# Shaping a minibinder for a SpoVG family protein

The target is a SpoVG family protein from Clostridia, and the sequence shown may be one domain of it.

Target sequence: MTQNTTFKGNKNNNQKRKLPYIKVRIDKLVDVDDCNTKAFANVTVGGAVAIHGIRVMNSRKGLFVAMPASNYVDENGETKFSEIAHPISKEVRDLLNSKVMEAYHQALDEQQSEDESENMSEDESESFTQSM

The binder is a helical minibinder of 91 residues.

Starting design: DRRLLEVLRDAADDLFAYAQFRRYEGEISEEDYRRVLEPFEALVTAAGKLQRFYDENRDRRGFDEAEYRRLLQNARDAFRDFMRVVDRIEQ

Structure prediction before any mutation:
Amino acid sequence: MTQNTTFKGNKNNNQKRKLPYIKVRIDKLVDVDDCNTKAFANVTVGGAVAIHGIRVMNSRKGLFVAMPASNYVDENGETKFSEIAHPISKEVRDLLNSKVMEAYHQALDEQQSEDESENMSEDESESFTQSM
Amino acid sequence: DRRLLEVLRDAADDLFAYAQFRRYEGEISEEDYRRVLEPFEALVTAAGKLQRFYDENRDRRGFDEAEYRRLLQNARDAFRDFMRVVDRIEQ
């Protein structure tokens, strides 16, 4: 196999529809009973556009990623809603959802590790918890 | 009262966010999404009018009970209509 074949293969793969780089930061984990919002996220698309107000939410069918919307009151006093941002292709939508959920679960794991370390220092005294 | 309105508004917001998600996933049609959007906007409008009435009449002499009851019924009707549409779409 020649290096030219490898180079051409890389070029062909690079000319497929490119997905934007998606970076996610979990701004806040929400630990409130009876609240379906579980996290707020900030998403940067292609290193160029930041989208705020993305939420990880609970539903009866599981967790999902909610895109931001805005509202205004029209001339008749009626509240109207409009979408601020959303992915327009299935491939980018799936990528965005996946990256947000990955960041959410990573943030939960980091919080759980910190809680376990605190619990180990305070509650790992199993002699405390086995008093009877 | 005001606590009931907040609970109804929060539940409606959550269900609307879920409907938006399902629309982006292709699980409900654009037409079905619009059928949720209109009653949602009506519910938020009715709740806002009732909230404004409370704020403007909290301590006023001559509280207009008939207007209060009308606004409350409008909010209840808007919520019922919203839930009916959401329930159909989630089928």

The site is made largely of target strands, which carry Met57, Phe64 and the stretch from Gly77 to Glu83. Neighbouring loops and a helix bearing Arg93, Asp94 and Asn97 complete it. Every structure and binding outcome here is computed, and none is measured. Each variant is built on the best design so far and compared with it.

## The first helix, from Phe64 to Arg93

The binder's Phe21 rests against the target's Phe64. Does the Phe21Leu variant retain less predicted affinity than the starting design? Yes, far less, and the model cannot place it reliably on the target. Leucine keeps the hydrophobic character but gives up the flat ring, which may be what suits Phe64.

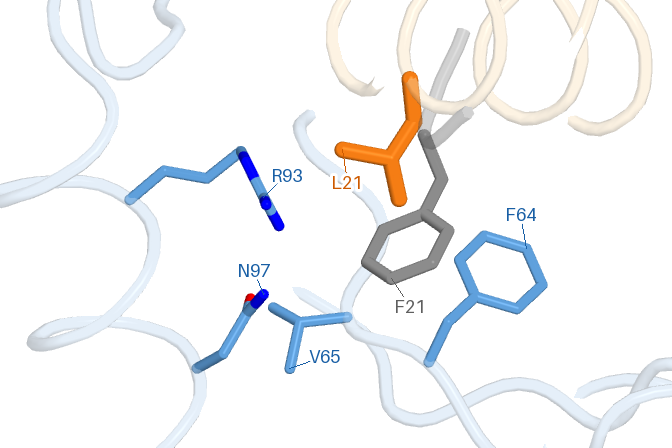
Phe21Leu near target Phe64, Val65, Arg93 and Asn97, with the old side chain gray, the new one orange and target residues blue. These views use one predicted model apiece and draw its polar contacts as dashes; only those that persist from model to model count as bonds in the text.

Gln20 of the binder only grazes the target's Met67, Ala69 and Glu83. How does Gln20Tyr affect the computed favourability of binding? It falls sharply, leaving no trustworthy arrangement of the complex. Light contact need not mean spare room, and a rigid ring may crowd a space that flexible glutamine fits.

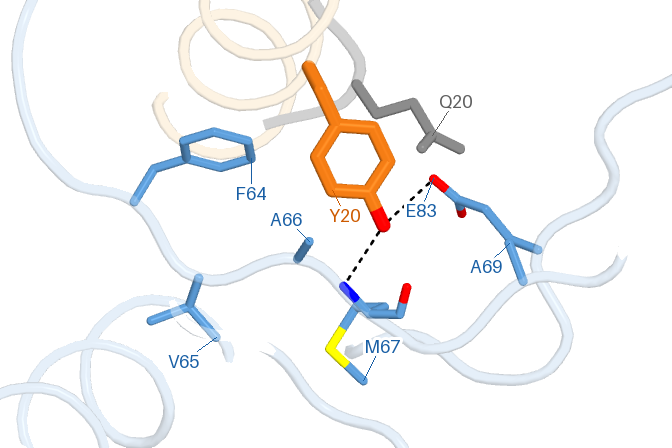
Gln20Tyr with target Phe64, Met67, Ala69 and Glu83.

The binder's Glu25 forms a salt bridge with target Arg93 and a hydrogen bond with Asn97, while lying near the like charge of Asp94. If we introduce Glu25Asp, does predicted binding go down? No, it holds about steady. The shorter acid keeps the salt bridge and stays near Asp94, but loses the bond to Asn97. Elsewhere, binder Tyr33 loses its hydrogen bond to target Glu83. Neither bond seems essential, but without a gain the starting design stays.

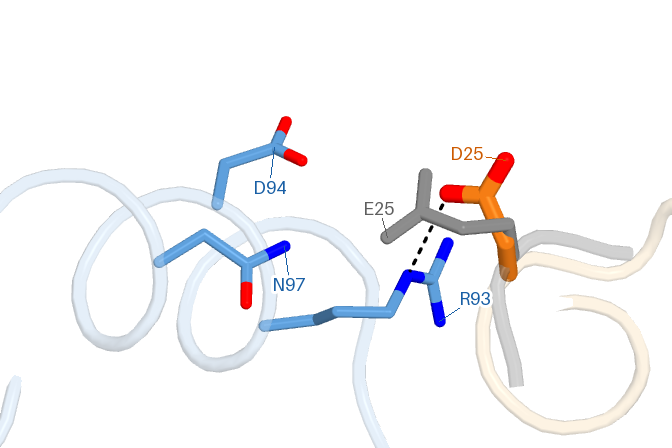
Glu25Asp with target Arg93, Asp94 and Asn97.

Binder Ala17 nestles against the target's Met57 and Phe64. Is Ala17Gly predicted to be better, worse or a tie? Much worse, with no dependable placement. Glycine removes the methyl group and makes a helix more flexible, so both packing and helix stability could suffer.

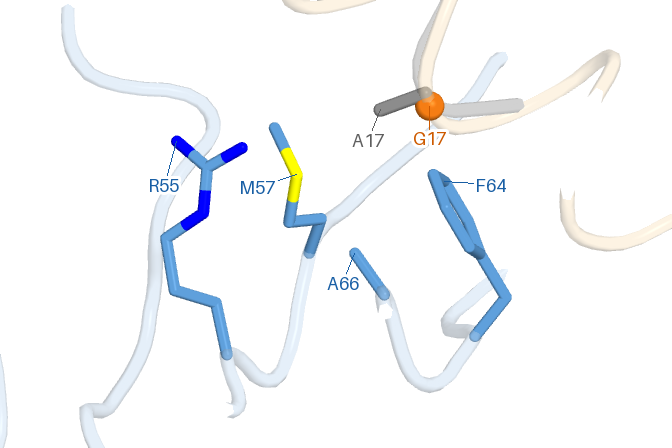
Ala17Gly with target Arg55, Met57, Phe64 and Ala66.

Return to binder Phe21 and its contact with target Phe64, and suppose Phe21Ile were present. Would the modelled binder be a poorer one? Yes, far poorer, and its position becomes uncertain. Isoleucine branches closer to the backbone than leucine, but it too lacks a ring, which suggests that hydrophobicity alone is insufficient.

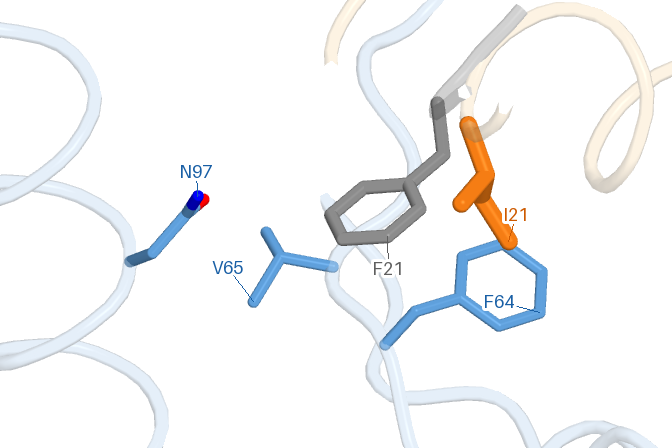
Phe21Ile laid onto the earlier design's pose, with target Phe64, Val65 and Asn97.

## The Thr79 strand and the Phe64 patch

On the binder's second helix, Thr45 touches target Glu78 and hydrogen bonds to the backbone of Thr79. Would you expect Thr45Val to help the binder engage? No, it is predicted to hinder engagement badly, and no convincing complex emerges. Valine has nearly the same shape, with a methyl in place of the hydroxyl, so the missing hydrogen bond is the likely cause.

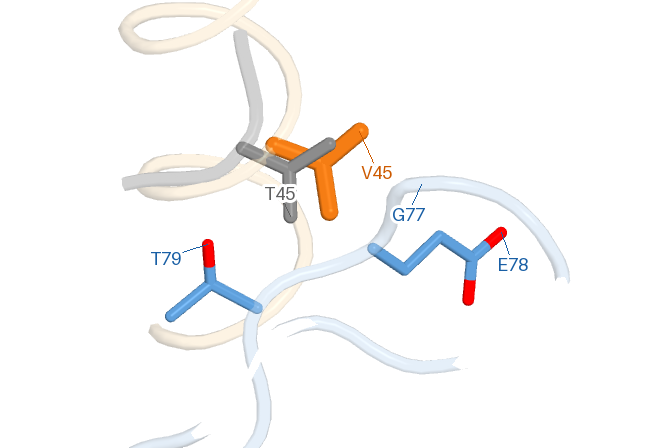
Thr45Val laid onto the earlier design's pose, with target Gly77, Glu78 and Thr79.

Phe21Met offers target Phe64 a long, flexible chain where the binder had a ring. Does this variant retain less computed affinity than the best design so far? Yes, much less, and the model is unsure where it sits. Methionine often adapts well to aromatic neighbours, but apparently cannot supply the broad, rigid face of phenylalanine here.

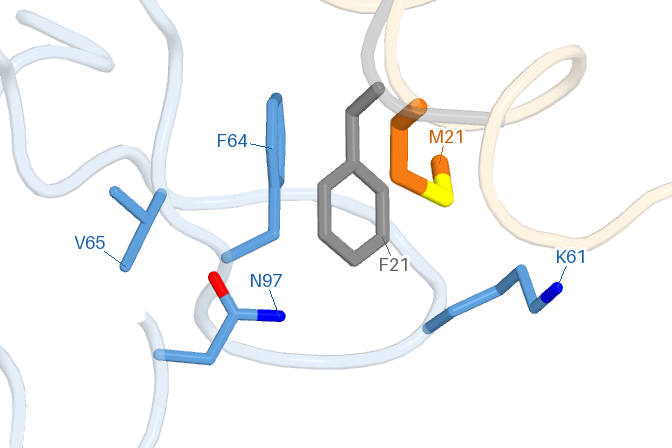
Phe21Met with target Lys61, Phe64, Val65 and Asn97.

## The second helix, facing Lys80 to Glu83

Binder Tyr33 hydrogen bonds to target Glu83. What does Tyr33Asn do to the predicted favourability of binding? It lowers it, and the placement becomes doubtful. Asparagine is probably too short to reach Glu83. Yet Glu25Asp lost the same bond at no evident cost, so the ring may also matter, perhaps by supporting the binder's own fold.

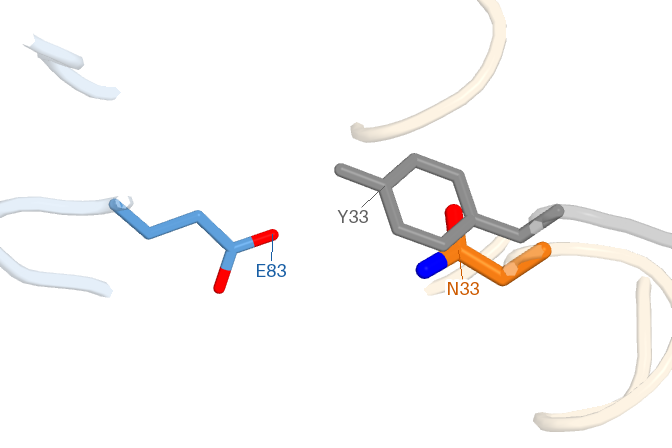
Tyr33Asn with target Glu83.

The binder's Glu41 lies against target Lys80 and Phe81 and hydrogen bonds to the backbone of Phe81. With Glu41Tyr, does modelled binding go down? Yes, it drops steeply, without a reliable docking position. A carboxylate is well suited to accept a bond from a backbone amide beside a lysine, and a bulky neutral ring probably cannot take its place.

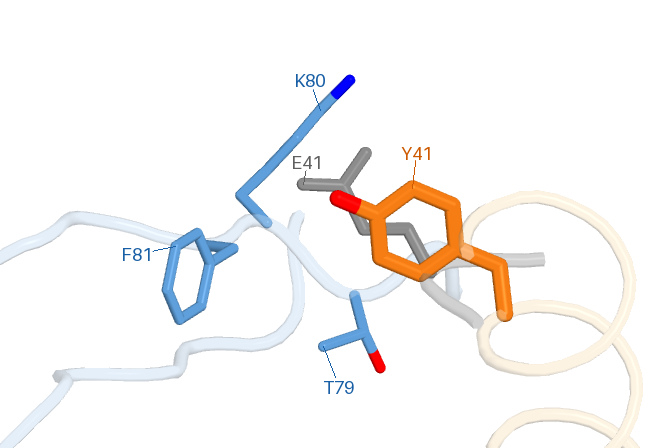
Glu41Tyr with target Thr79, Lys80 and Phe81.

Glu41Asp keeps the binder's negative charge beside target Lys80 and Phe81 but shortens the chain by one carbon. Does the prediction call it better, worse or a tie? Worse, again with an uncertain complex. Charge alone seems insufficient, and the acid may need glutamate's length to reach the target backbone.

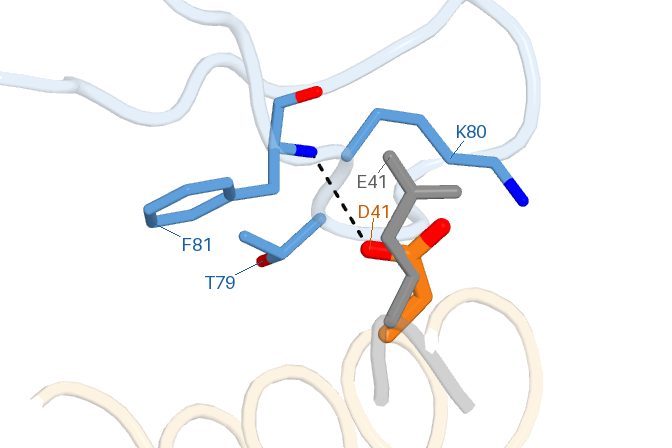
Glu41Asp with target Thr79, Lys80 and Phe81.

Suppose Glu41His placed a small polar ring at this same contact with the target strand. Would the binder be predicted to bind more poorly? Yes, and it cannot be positioned with confidence. Histidine can form hydrogen bonds, but has a different geometry and no negative charge. Together, the replacements at this position suggest a need for both reach and acidity.

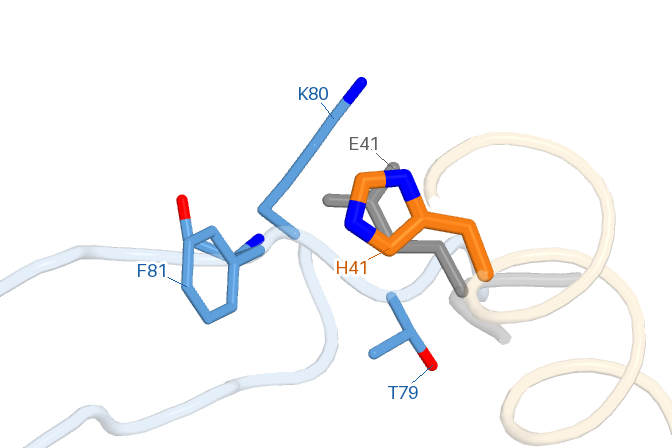
Glu41His with target Thr79, Lys80 and Phe81.

## The first helix, facing Met57, Ser59 and Phe64

Ala17Lys puts a long, charged chain where the binder's methyl group meets target Met57 and Phe64. Should that help engagement? No, the model expects it to hinder greatly and finds no secure placement. Lysine probably crowds this hydrophobic spot. Since glycine also fares badly, the space appears closely matched to alanine.

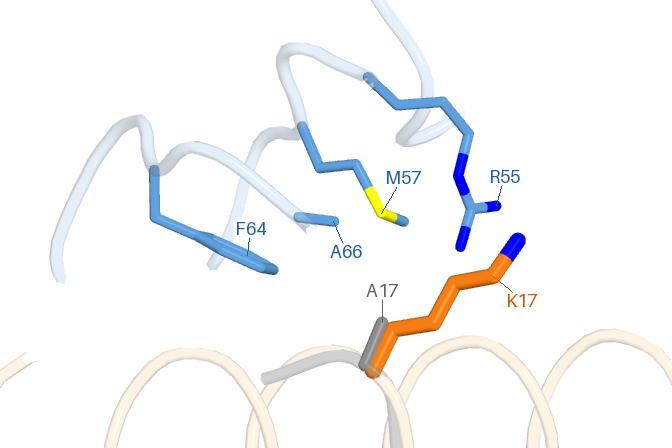
Ala17Lys laid onto the earlier design's pose, with target Arg55, Met57, Phe64 and Ala66.

Next door, binder Tyr18 leans on the target's Ser59 and Phe64. Does Tyr18Trp retain less predicted affinity than the best design so far? Yes, it retains less, and its location on the target is unsettled. The larger double ring may be hard to accommodate beside the loop carrying Ser59.

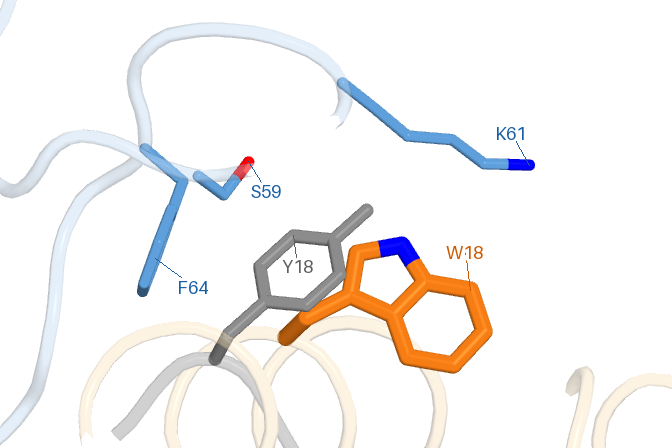
Tyr18Trp with target Ser59, Lys61 and Phe64.

Tyr18Glu exchanges that same binder ring, against target Ser59 and Phe64, for a flexible acid. How is the computed favourability of binding affected? It goes up, and this variant becomes the best design so far. Glu18 touches the same target residues, so the contacts do not explain the gain. A slimmer chain may fit more easily, or its charge may suit the nearby target Lys61, although no salt bridge appears.

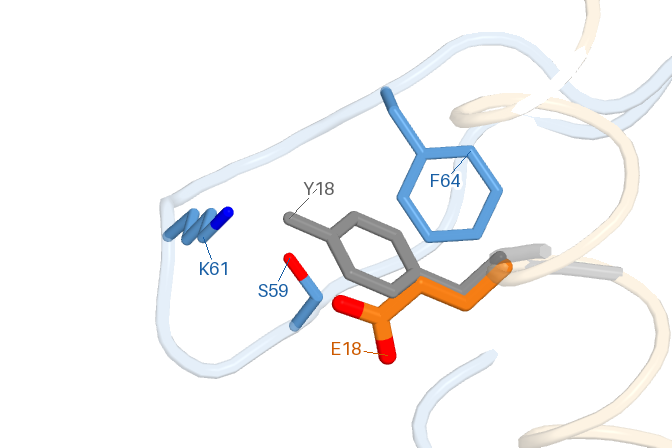
Tyr18Glu with target Ser59, Lys61 and Phe64.

With Glu18 carried forward, binder Phe21 is again the position in question, beside target Phe64. If we introduce Phe21Trp, does predicted binding go down? Yes, by a wide margin, and no credible complex remains. Tryptophan is aromatic but probably too large. Alongside leucine, isoleucine and methionine, it suggests that this spot selects for the particular size and shape of phenylalanine.

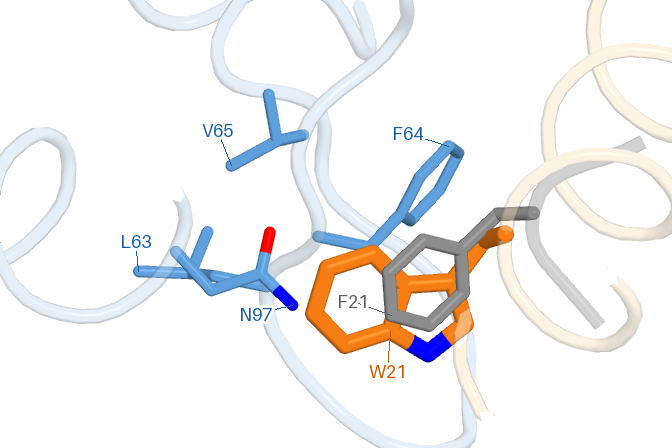
Phe21Trp with target Leu63, Phe64, Val65 and Asn97.

## The second helix at Thr79

Binder Val44 touches the target's Thr79. Added to the Glu18 design, is Val44Met predicted to be better, worse or a tie? Far better, and it is carried forward. Met44 still contacts Thr79 and gains no new partner, so the reason is uncertain. Its longer chain may cover that surface more fully, and methionine generally suits a helix better than valine does.

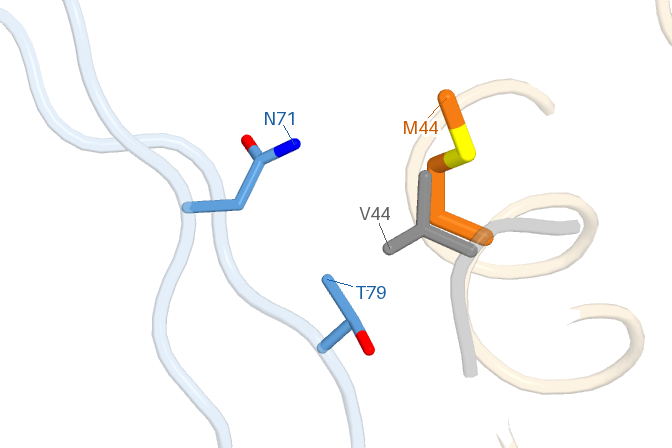
Val44Met with target Asn71 and Thr79.

## The whole interface

The best design overall is Tyr18Glu/Val44Met, predicted to bind far better than the start, with a confidently modelled interface.

Final design: DRRLLEVLRDAADDLFAEAQFRRYEGEISEEDYRRVLEPFEALMTAAGKLQRFYDENRDRRGFDEAEYRRLLQNARDAFRDFMRVVDRIEQ

In this model, binder Glu41 forms a salt bridge with target Lys80, and binder Gln20 meets target Phe81. Binder Arg22 sits near the like charge of target Lys61, and the bond from binder Tyr33 to target Glu83 is absent.

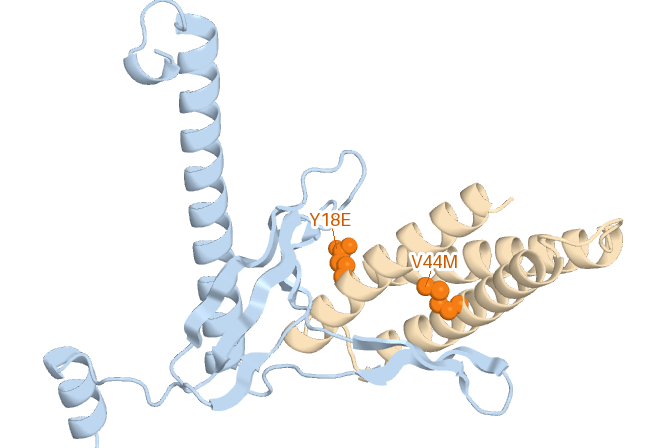
The final complex, with the target pale blue, the binder pale orange and the side chains that differ from the start as orange spheres.

What does this target want from a binder? At its Met57 and Phe64 patch, the predictions favour alanine at binder position 17, phenylalanine at 21 and glutamate over an aromatic ring at 18. Along its strand from Glu78 to Phe81, they favour a full-length acid at binder position 41, methionine at 44 and a hydroxyl-bearing threonine at 45. Either acid serves at position 25, opposite target Arg93, and tyrosine is preferred to asparagine at 33.

The modelled interface also has binder Phe16, Leu37 and Phe40 around target Phe81, binder Arg23 and Tyr24 bonding to target Glu83, and binder Asp14 bonding to target Asn36, though these positions are untested. The predictions argue against extra bulk at binder positions 17, 18, 20 and 21, against trimming 17 or losing the ring at 21, and against disturbing the side chains at 41 and 45 that appear to hold the target's backbone.